Substitutions in a nanobody designed against a Clostridia MoaD/ThiS family protein

The surface that the starting nanobody covers on this MoaD/ThiS family protein, from a Clostridia bacterium, consists mainly of loops and mixes exposed hydrophobic side chains with charged ones. All structures and outcomes here come from a structure prediction model, not from measurement, and may differ from real binding.

Target sequence: MACFYYSLKTYSAEGSFNIEGKLVLPVQDITLEDFLKEISKKLGEDLNLVSADHGDHLILVNKMRVDWEREKKMLLFDGDQLVWIAPPFGG

Starting binder sequence: QVQLVESGGGLVQAGGSLRLSCAASGFTFSIYAAHWYRQAPGKEREWVAAIRMDSGSAHYADSVKGRFTISRDNAKNTVYLQMNSLKPEDTAVYYCNVVVKIAPHINDNYWGQGTQVTVSS

Folding the sequences together gives this model.
């Protein structure tokens, strides 16, 4: 079992919110794209975290910015942390 | 005490090869995994490859797959990056990053100073 940590931040016209948590999975490592799919399953699909249209969002893995399109297959290891920040609306 | 020393960078013509090394010393915890990253001038640092130290399982960014090979030697606490078919766009400072488990499900990351790779046309 491995533990992967996440912080999801989003902003809208109605305000902002922050969801923090962890996933405990029966794997030793997971790709970034699969991790986002697992978070979406846990939180429900209304967050749409696996949408290909995340173009303006910011992703950090262990405090390093990740280019989703080029690096969605990078591996996360036990203890890694993801920060995902949705862009503000009205852009 | 804890040190990561990259070496093996240099100037090479396109189509050539280089082998980078990352030697780790002074760690009291076992190294769990390692990465290579690179940063070209004026660009953000990008992930290149990763390896699990226990299994040797390796994974690559699409831009280097088939050309680069990450490997390790656990007896020497050393990680390698064999770079073949080098292109000018591979020009960057290459950084080694090691992942160390400091407690159950808690890790820490250590970075080397980097080694310059320059690929001329």
């Amino acid at each position: 079992m491995a533990c992967f940590y996440y912080s999801l931040k989003t902003y809208s016209a109605e305000g902002s919110f922050n969801i923090e948590g962890k996933l405990v999975l029966p794997v030793q490592d997971i790709t970034l794209e699969d991790f986002l799919k697992e978070i979406s399953k846990k939180l429900g699909e209304d967050l749409n975290l696996v949408s290909a249209d995340h173009g303006d969002h910011l992703i950090l893995v262990n405090k390093m910015r990740v280019d989703w399109e080029r690096e969605k297959k990078m591996l996360l290891f036990d203890g890694d942390q993801l920060v995902w920040i949705a862009p503000p609306f009205g852009g | 005490q804890v040190q990561l020393v990259e070496s093996g960078g240099g100037l090479v013509q396109a189509g050539g090869s280089l082998r980078l090394s990352c030697a780790a010393s002074g760690f009291t915890f076992s190294i769990y995994a390692a990465h290579w990253y690179r940063q070209a001038p004026g660009k953000e640092r990008e992930w290149v490859a990763a390896i699990r130290m226990d299994s040797g399982s390796a994974h690559y960014a699409d831009s280097v797959k088939g050309r680069f090979t990450i490997s390790r030697d656990n007896a020497k606490n050393t990680v390698y990056l064999q770079m073949n078919s080098l292109k000018p766009e591979d020009t960057a400072v290459y950084y080694c990053n090691v992942v160390v488990k400091i407690a159950p499900h808690i890790n820490d990351n250590y970075w080397g100073q980097g080694t310059q790779v320059t690929v001329s046309s």

Residues are numbered sequentially along each chain, without an antibody numbering scheme. Every swap is in the binder. Each mutant is built on and compared with the reference, the best design up to that point, beginning with the starting sequence.

Mutant 1. A33L enlarges a CDR1 alanine that rests against target F77. The mutant shows sharply reduced predicted binding and is discarded. The model finds no reliable placement for it, suggesting that leucine is too large for the space beside the phenylalanine ring.

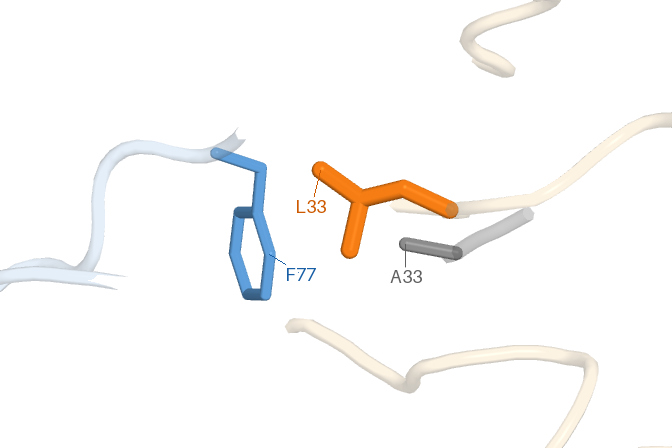
A33L beside target F77, with the old side chain in gray, the new one in orange and target residues in blue. Here and below, any dashes link polar atoms that lie close in one sampled model; the discussion ignores those that don't recur across predictions.

Mutant 2. Y32M replaces a CDR1 tyrosine lying against target F77 and D78, while D108E lengthens a CDR3 aspartate with no persistent target contact. Predicted binding increases, and this mutant becomes the reference. M32 retains the D78 contact, and E108 still has no steady partner. Binder W47 and R52 now reach target K73 and Q28, respectively, although binder K101 stops packing against target D78. The interface may have settled differently, but neither swap can be credited alone.

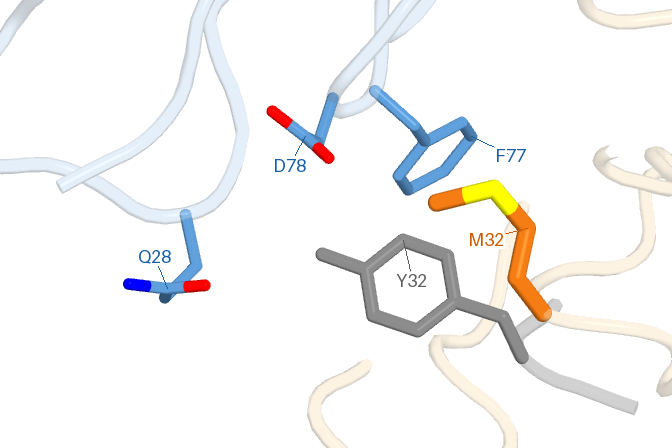
Y32M with target Q28, F77 and D78.

Mutant 3. A33G removes the methyl group that touches target F77, and K101R replaces a CDR3 lysine that forms a salt bridge with target D78. The pair is predicted to help binding, and both swaps enter the reference. G33 only grazes F77, while R101 keeps the salt bridge and adds a hydrogen bond to the D78 backbone. Binder H35 also gains target L75. Glycine may make room for the ring while arginine supplies extra hydrogen bond donors, though this comparison cannot separate the two.

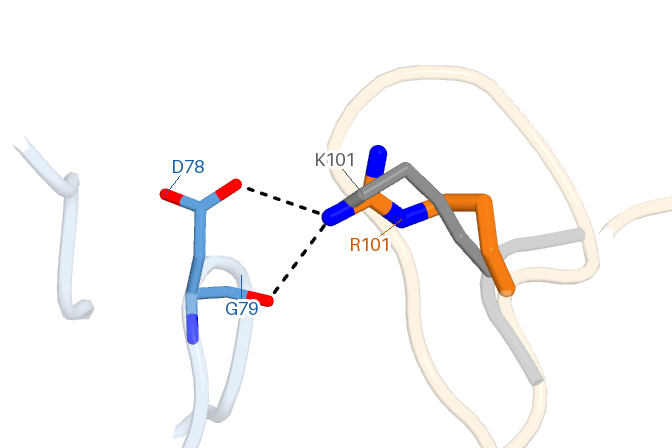
K101R with target D78 and G79.

Mutant 4. I51V and H59V alter CDR2, where I51 is marginally in contact with target F77 and H59 lies against target L75. Computed binding is essentially unaffected, so the reference stands. Each valine keeps its predecessor's contact, although binder H35 loses target L75 and binder Y37 loses target E71. Position 59 seems to offer a packing surface that either side chain can provide.

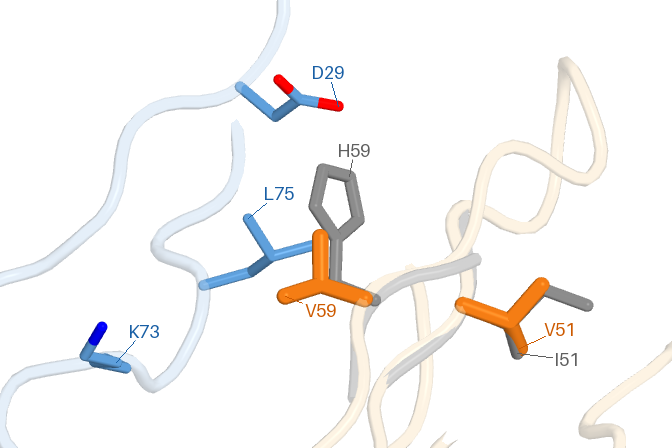
H59V and I51V with target D29, K73 and L75.

Mutant 5. S55G changes a CDR2 serine that has no lasting contact with the target. The swap favors binding in the model and is carried into the reference. G55 makes no steady contact either, but binder H35 gains target M74, binder E44 forms a salt bridge with target R70, and the backbone of binder R45 hydrogen bonds to that arginine. Local contacts do not explain the gain; glycine may let the loop adopt a shape that seats the binder better.

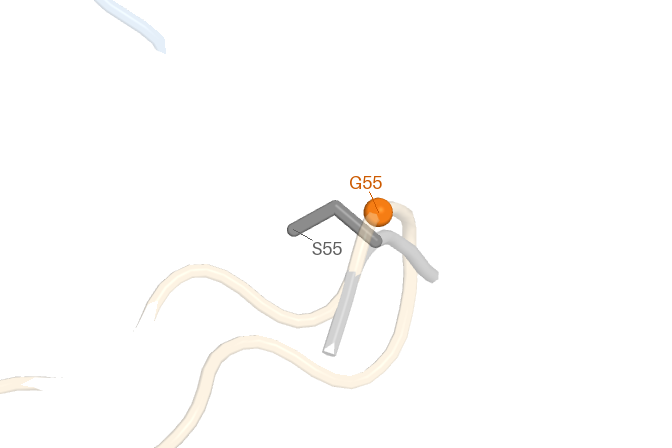
S55G, with no target residue near enough to be drawn.

Mutant 6. G33Y puts an aromatic side chain on the glycine that skims target F77. The modelled association is much weaker than that of the reference, which is retained. No dependable complex emerges. As with leucine, crowding probably outweighs any benefit from packing against F77.

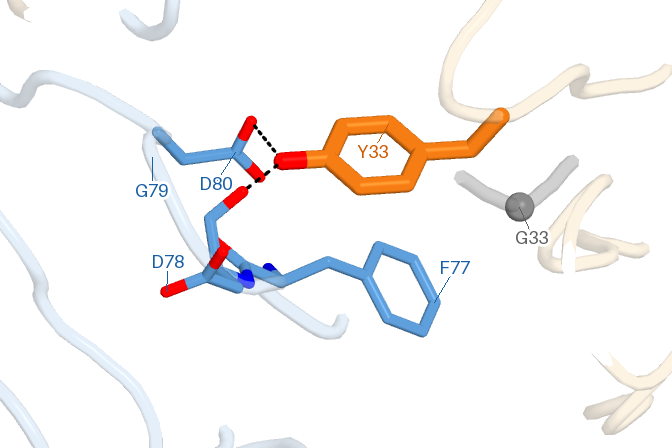
G33Y with target F77, D78, G79 and D80.

Mutant 7. G33A restores the starting alanine in place of the same glycine, at the edge of target F77. This mutant shows reduced predicted binding and is set aside. A33 packs against F77 again, but binder M32 loses the contact it has with that ring in the reference, and binder H35 loses target M74 and L75. Even a methyl group appears to displace neighboring contacts, which supports a contribution from glycine in mutant 3.

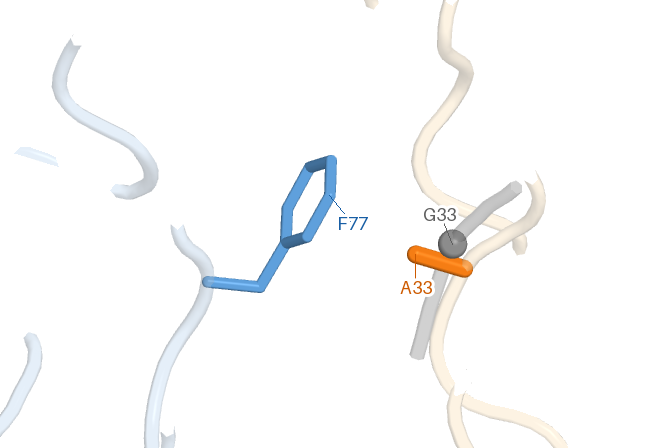
G33A beside target F77.

Mutant 8. N107K replaces a CDR3 asparagine that lies against target G79 and hydrogen bonds to target D80 and the backbone of target D78. Predicted binding falls steeply, and the swap is dropped. The complex cannot be modelled with confidence. Although a positive charge might seem suited to two aspartates, the long lysine probably cannot reproduce the hydrogen bond geometry of a short amide.

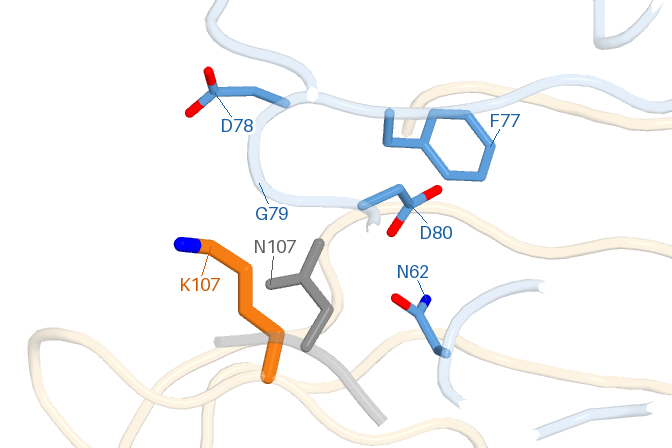
N107K laid onto the reference pose, with target N62, F77, D78, G79 and D80.

Mutant 9. R101Y replaces the arginine that holds target D78 through a salt bridge and a backbone hydrogen bond. The change is expected to hurt binding badly and is not kept. Y101 has no steady target contact, and the framework shifts: binder Y37 moves from target E71 to M64, and binder E44 from target R70 to R65. Losing the charged anchor in CDR3 apparently lets the whole binder slip.

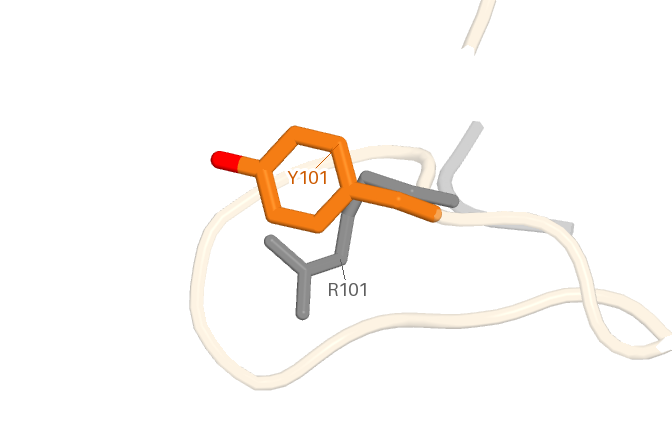
R101Y with the previous binder laid onto the new pose and no target residue near enough to be drawn.

Mutant 10. G33R introduces a long, charged side chain at the glycine bordering target F77. In the model this is a large loss for binding, and glycine stays. No credible pose is obtained. Since leucine, tyrosine and arginine differ chemically yet fare alike, size is the likeliest common cause.

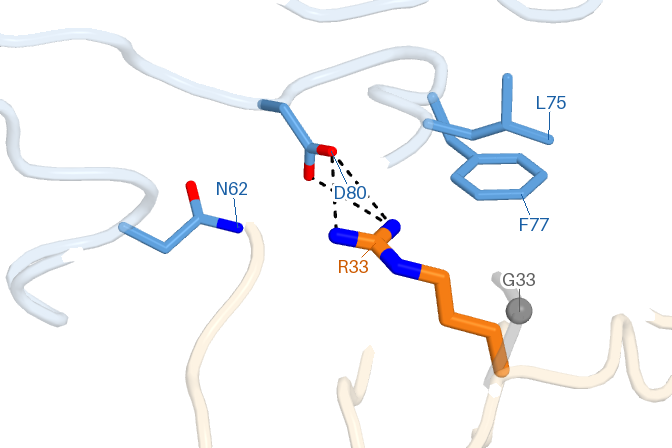
G33R with target N62, L75, F77 and D80.

Mutant 11. N107Y places a phenol where the asparagine meets target D78, G79 and D80. The swap strongly disfavors predicted binding and is rejected. The binder's position is again uncertain. Tyrosine can form hydrogen bonds, but its hydroxyl lies far from the backbone, on a ring that is probably too bulky for this loop.

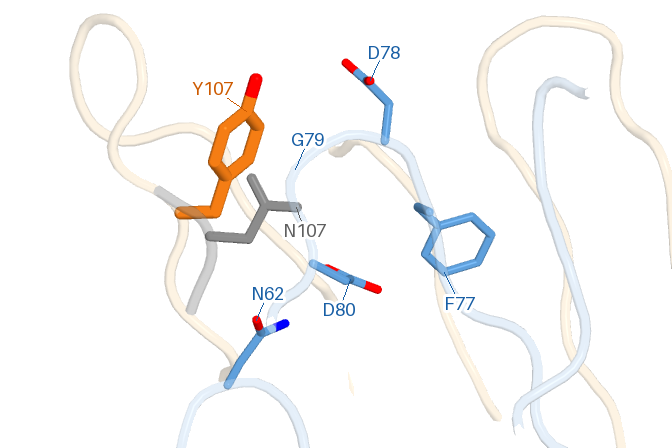
N107Y laid onto the reference pose, with target N62, F77, D78, G79 and D80.

Mutant 12. N97M replaces a CDR3 asparagine that brushes target M64, and N107Y again removes the amide bonded to target D78 and D80. The computed interaction is far weaker than in the reference, and neither swap is retained. The model settles on no trustworthy arrangement. Because N107Y does this by itself, the result shows only that methionine at 97 does not compensate.

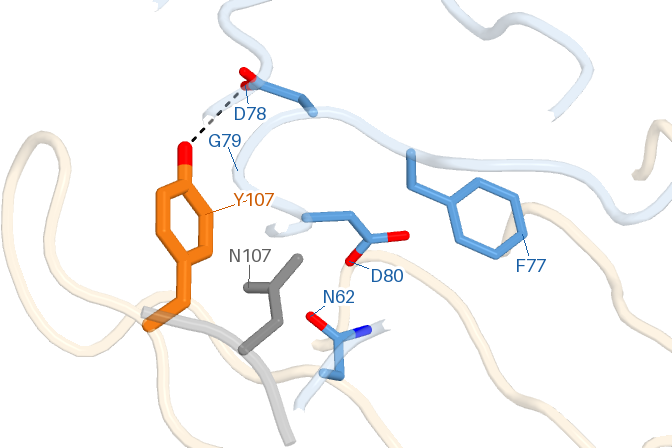
N107Y with target N62, F77, D78, G79 and D80.

Mutant 13. N97D gives a negative charge to the asparagine in glancing contact with target M64. The mutant shows lower predicted binding, leaving the reference in place. D97 touches M64 just as lightly, but binder E44 loses its salt bridge with target R70, and binder S57 loses a hydrogen bond to target D29. A carboxylate may be poorly accommodated near methionine, although the local contact does not explain these distant losses.

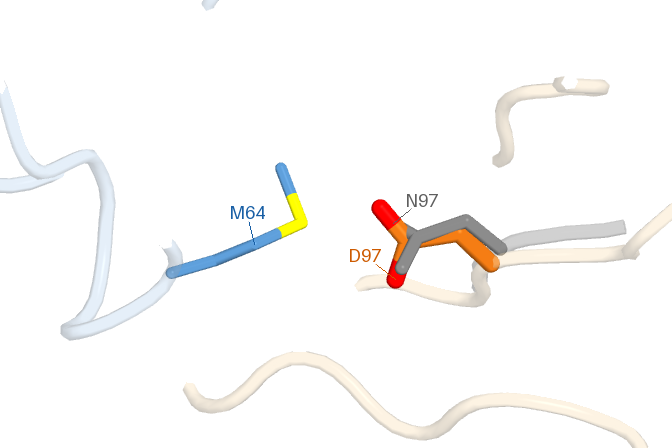
N97D beside target M64.

Mutant 14. A50V enlarges a CDR2 alanine resting on target L75. R52K replaces an arginine that lies against target Q28, D29 and F77 and forms a salt bridge with D29. Predicted binding decreases greatly, and both swaps are discarded. V50 touches target M74, L75 and F77, and K52 keeps the salt bridge, but binder H35 loses L75 and F77. Valine may crowd the histidine away from this hydrophobic patch, though the lysine's share is unresolved.

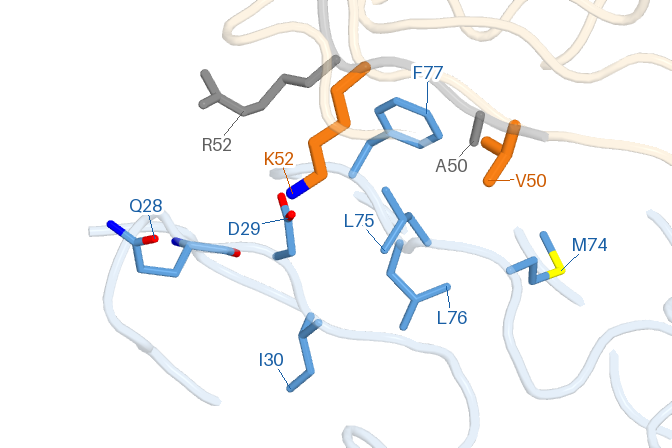
R52K and A50V with target Q28, D29, I30, M74, L75, L76 and F77.

Mutant 15. R52E reverses the charge paired with target D29, while N97F adds a ring at the position just touching target M64. Together they are predicted to harm binding severely, so the reference is unchanged. F97 packs against M64, but E52 brings a negative charge close to D29, and binder S57 and H105 lose their hydrogen bonds to target D29 and Y5, respectively. Repulsion is a plausible cause, and the bulk of F97 may also contribute.

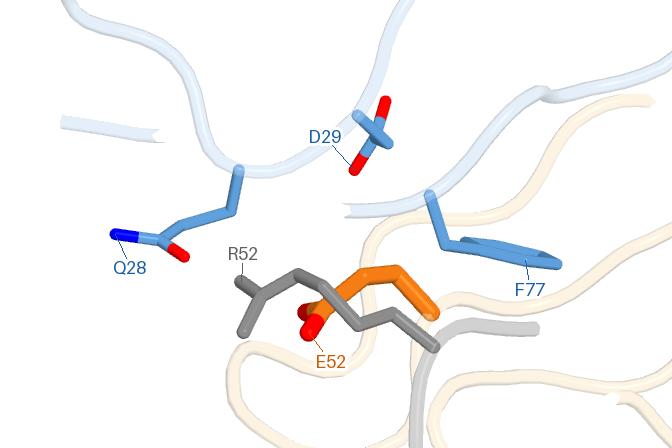
R52E with target Q28, D29 and F77.

Mutant 16. R101K and E108D restore two starting residues, replacing the arginine bonded to target D78 and a glutamate that grazes target N62. The pair is a loss for computed binding and is not adopted. D108 remains peripheral, whereas K101 only skims target D78 and G79, without the salt bridge or backbone hydrogen bond. These contacts point to position 101, although the swaps are not tested separately.

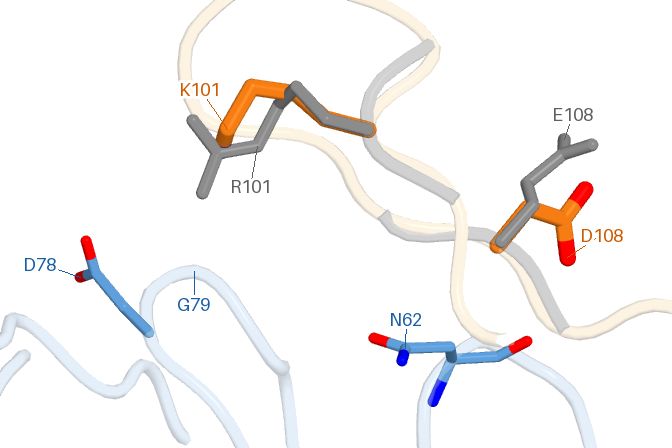
R101K and E108D with target N62, D78 and G79.

Mutant 17. I51F and V99Y introduce rings at a CDR2 isoleucine that scarcely reaches target F77 and a CDR3 valine that packs against it. The combination heavily disfavors binding in the model and is abandoned. No well-defined complex results. Crowding around F77 would fit the behavior of position 33, but either swap could be responsible.

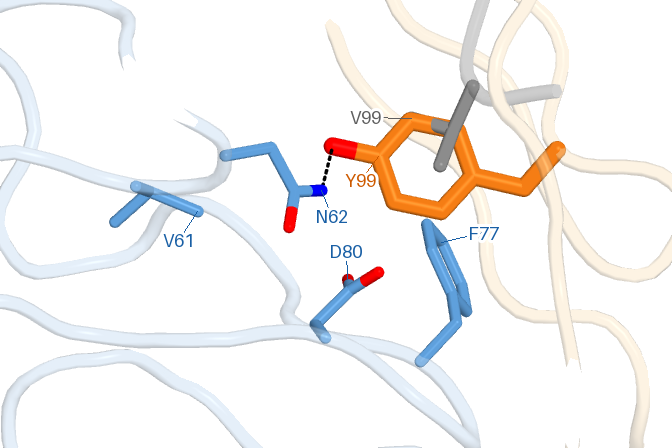
V99Y with target V61, N62, F77 and D80.

Mutant 18. R52N puts a short, neutral amide in place of the arginine that contacts target Q28 and F77 and pairs with target D29. The predicted interaction is about as strong as in the reference, which keeps its arginine. N52 hydrogen bonds to D29 and the Q28 backbone and still packs against F77. The salt bridge thus appears replaceable by neutral hydrogen bonds.

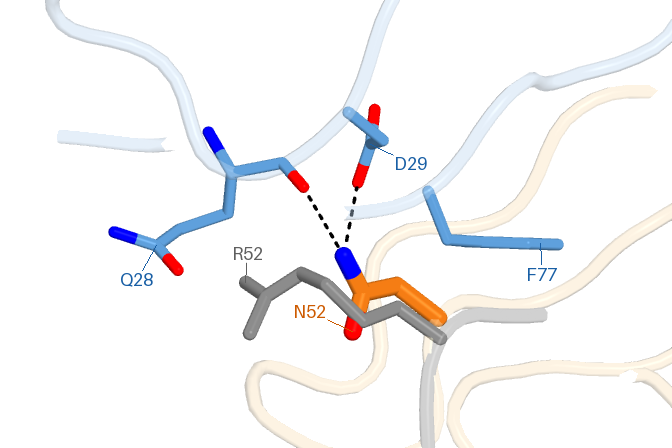
R52N with target Q28, D29 and F77.

Mutant 19. N109D changes a CDR3 asparagine that hydrogen bonds to target N62 and lies against target M64. The mutant shows greatly reduced predicted binding and is not carried forward. Its placement on the target is unreliable. Aspartate is nearly the same shape, so the likely cause is the lost hydrogen bond donor or the new charge beside methionine.

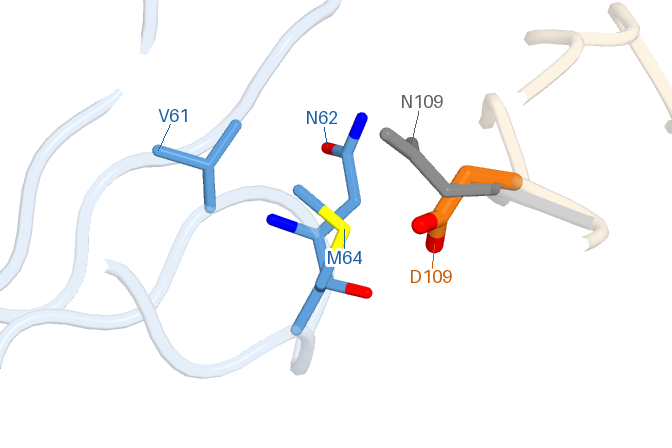
N109D laid onto the reference pose, with target V61, N62 and M64.

The best design overall is mutant 5, which carries Y32M, A33G, S55G, K101R and D108E. Its interface is modelled with confidence, and its predicted binding is far better than that of the starting design.

Final binder sequence: QVQLVESGGGLVQAGGSLRLSCAASGFTFSIMGAHWYRQAPGKEREWVAAIRMDGGSAHYADSVKGRFTISRDNAKNTVYLQMNSLKPEDTAVYYCNVVVRIAPHINENYWGQGTQVTVSS

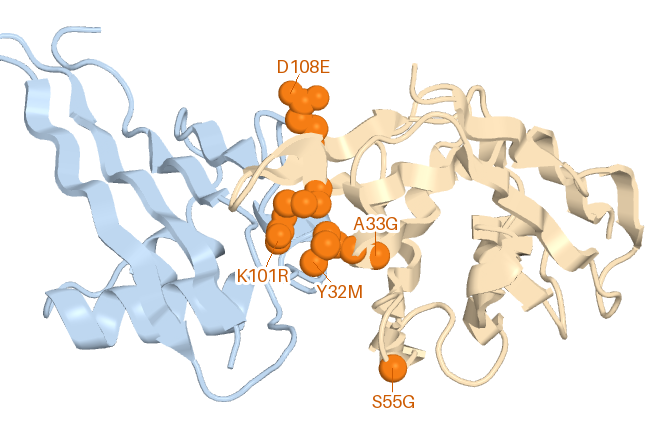
The final complex, with the target in pale blue, the binder in pale orange and side chains that differ from the start as orange spheres.

On this target, the predictions favor a close, uncrowded fit around the hydrophobic patch of M74, L75 and F77. Binder M32, H35, W47, A50, H59 and V99 cover it, with glycine preferred at 33 and valine apparently tolerated at 59. Larger side chains at 33 are disfavored, as are the paired swaps that enlarge 50, or 51 and 99. Glycine is also favored at 55, away from direct contact.

Around this patch, the predictions favor well-placed hydrogen bond donors. Target D78 and D80 are best served by arginine at binder position 101 and asparagine at 107, and target N62 and M64 by asparagine at 109. Target D29 accepts arginine or asparagine at binder position 52, while binder framework residues E44 and R45 form salt bridges with target R70 and E71, respectively. The changes to avoid are tyrosine at binder position 101, lysine or tyrosine at 107, and negative charge at 97, 109 and probably 52.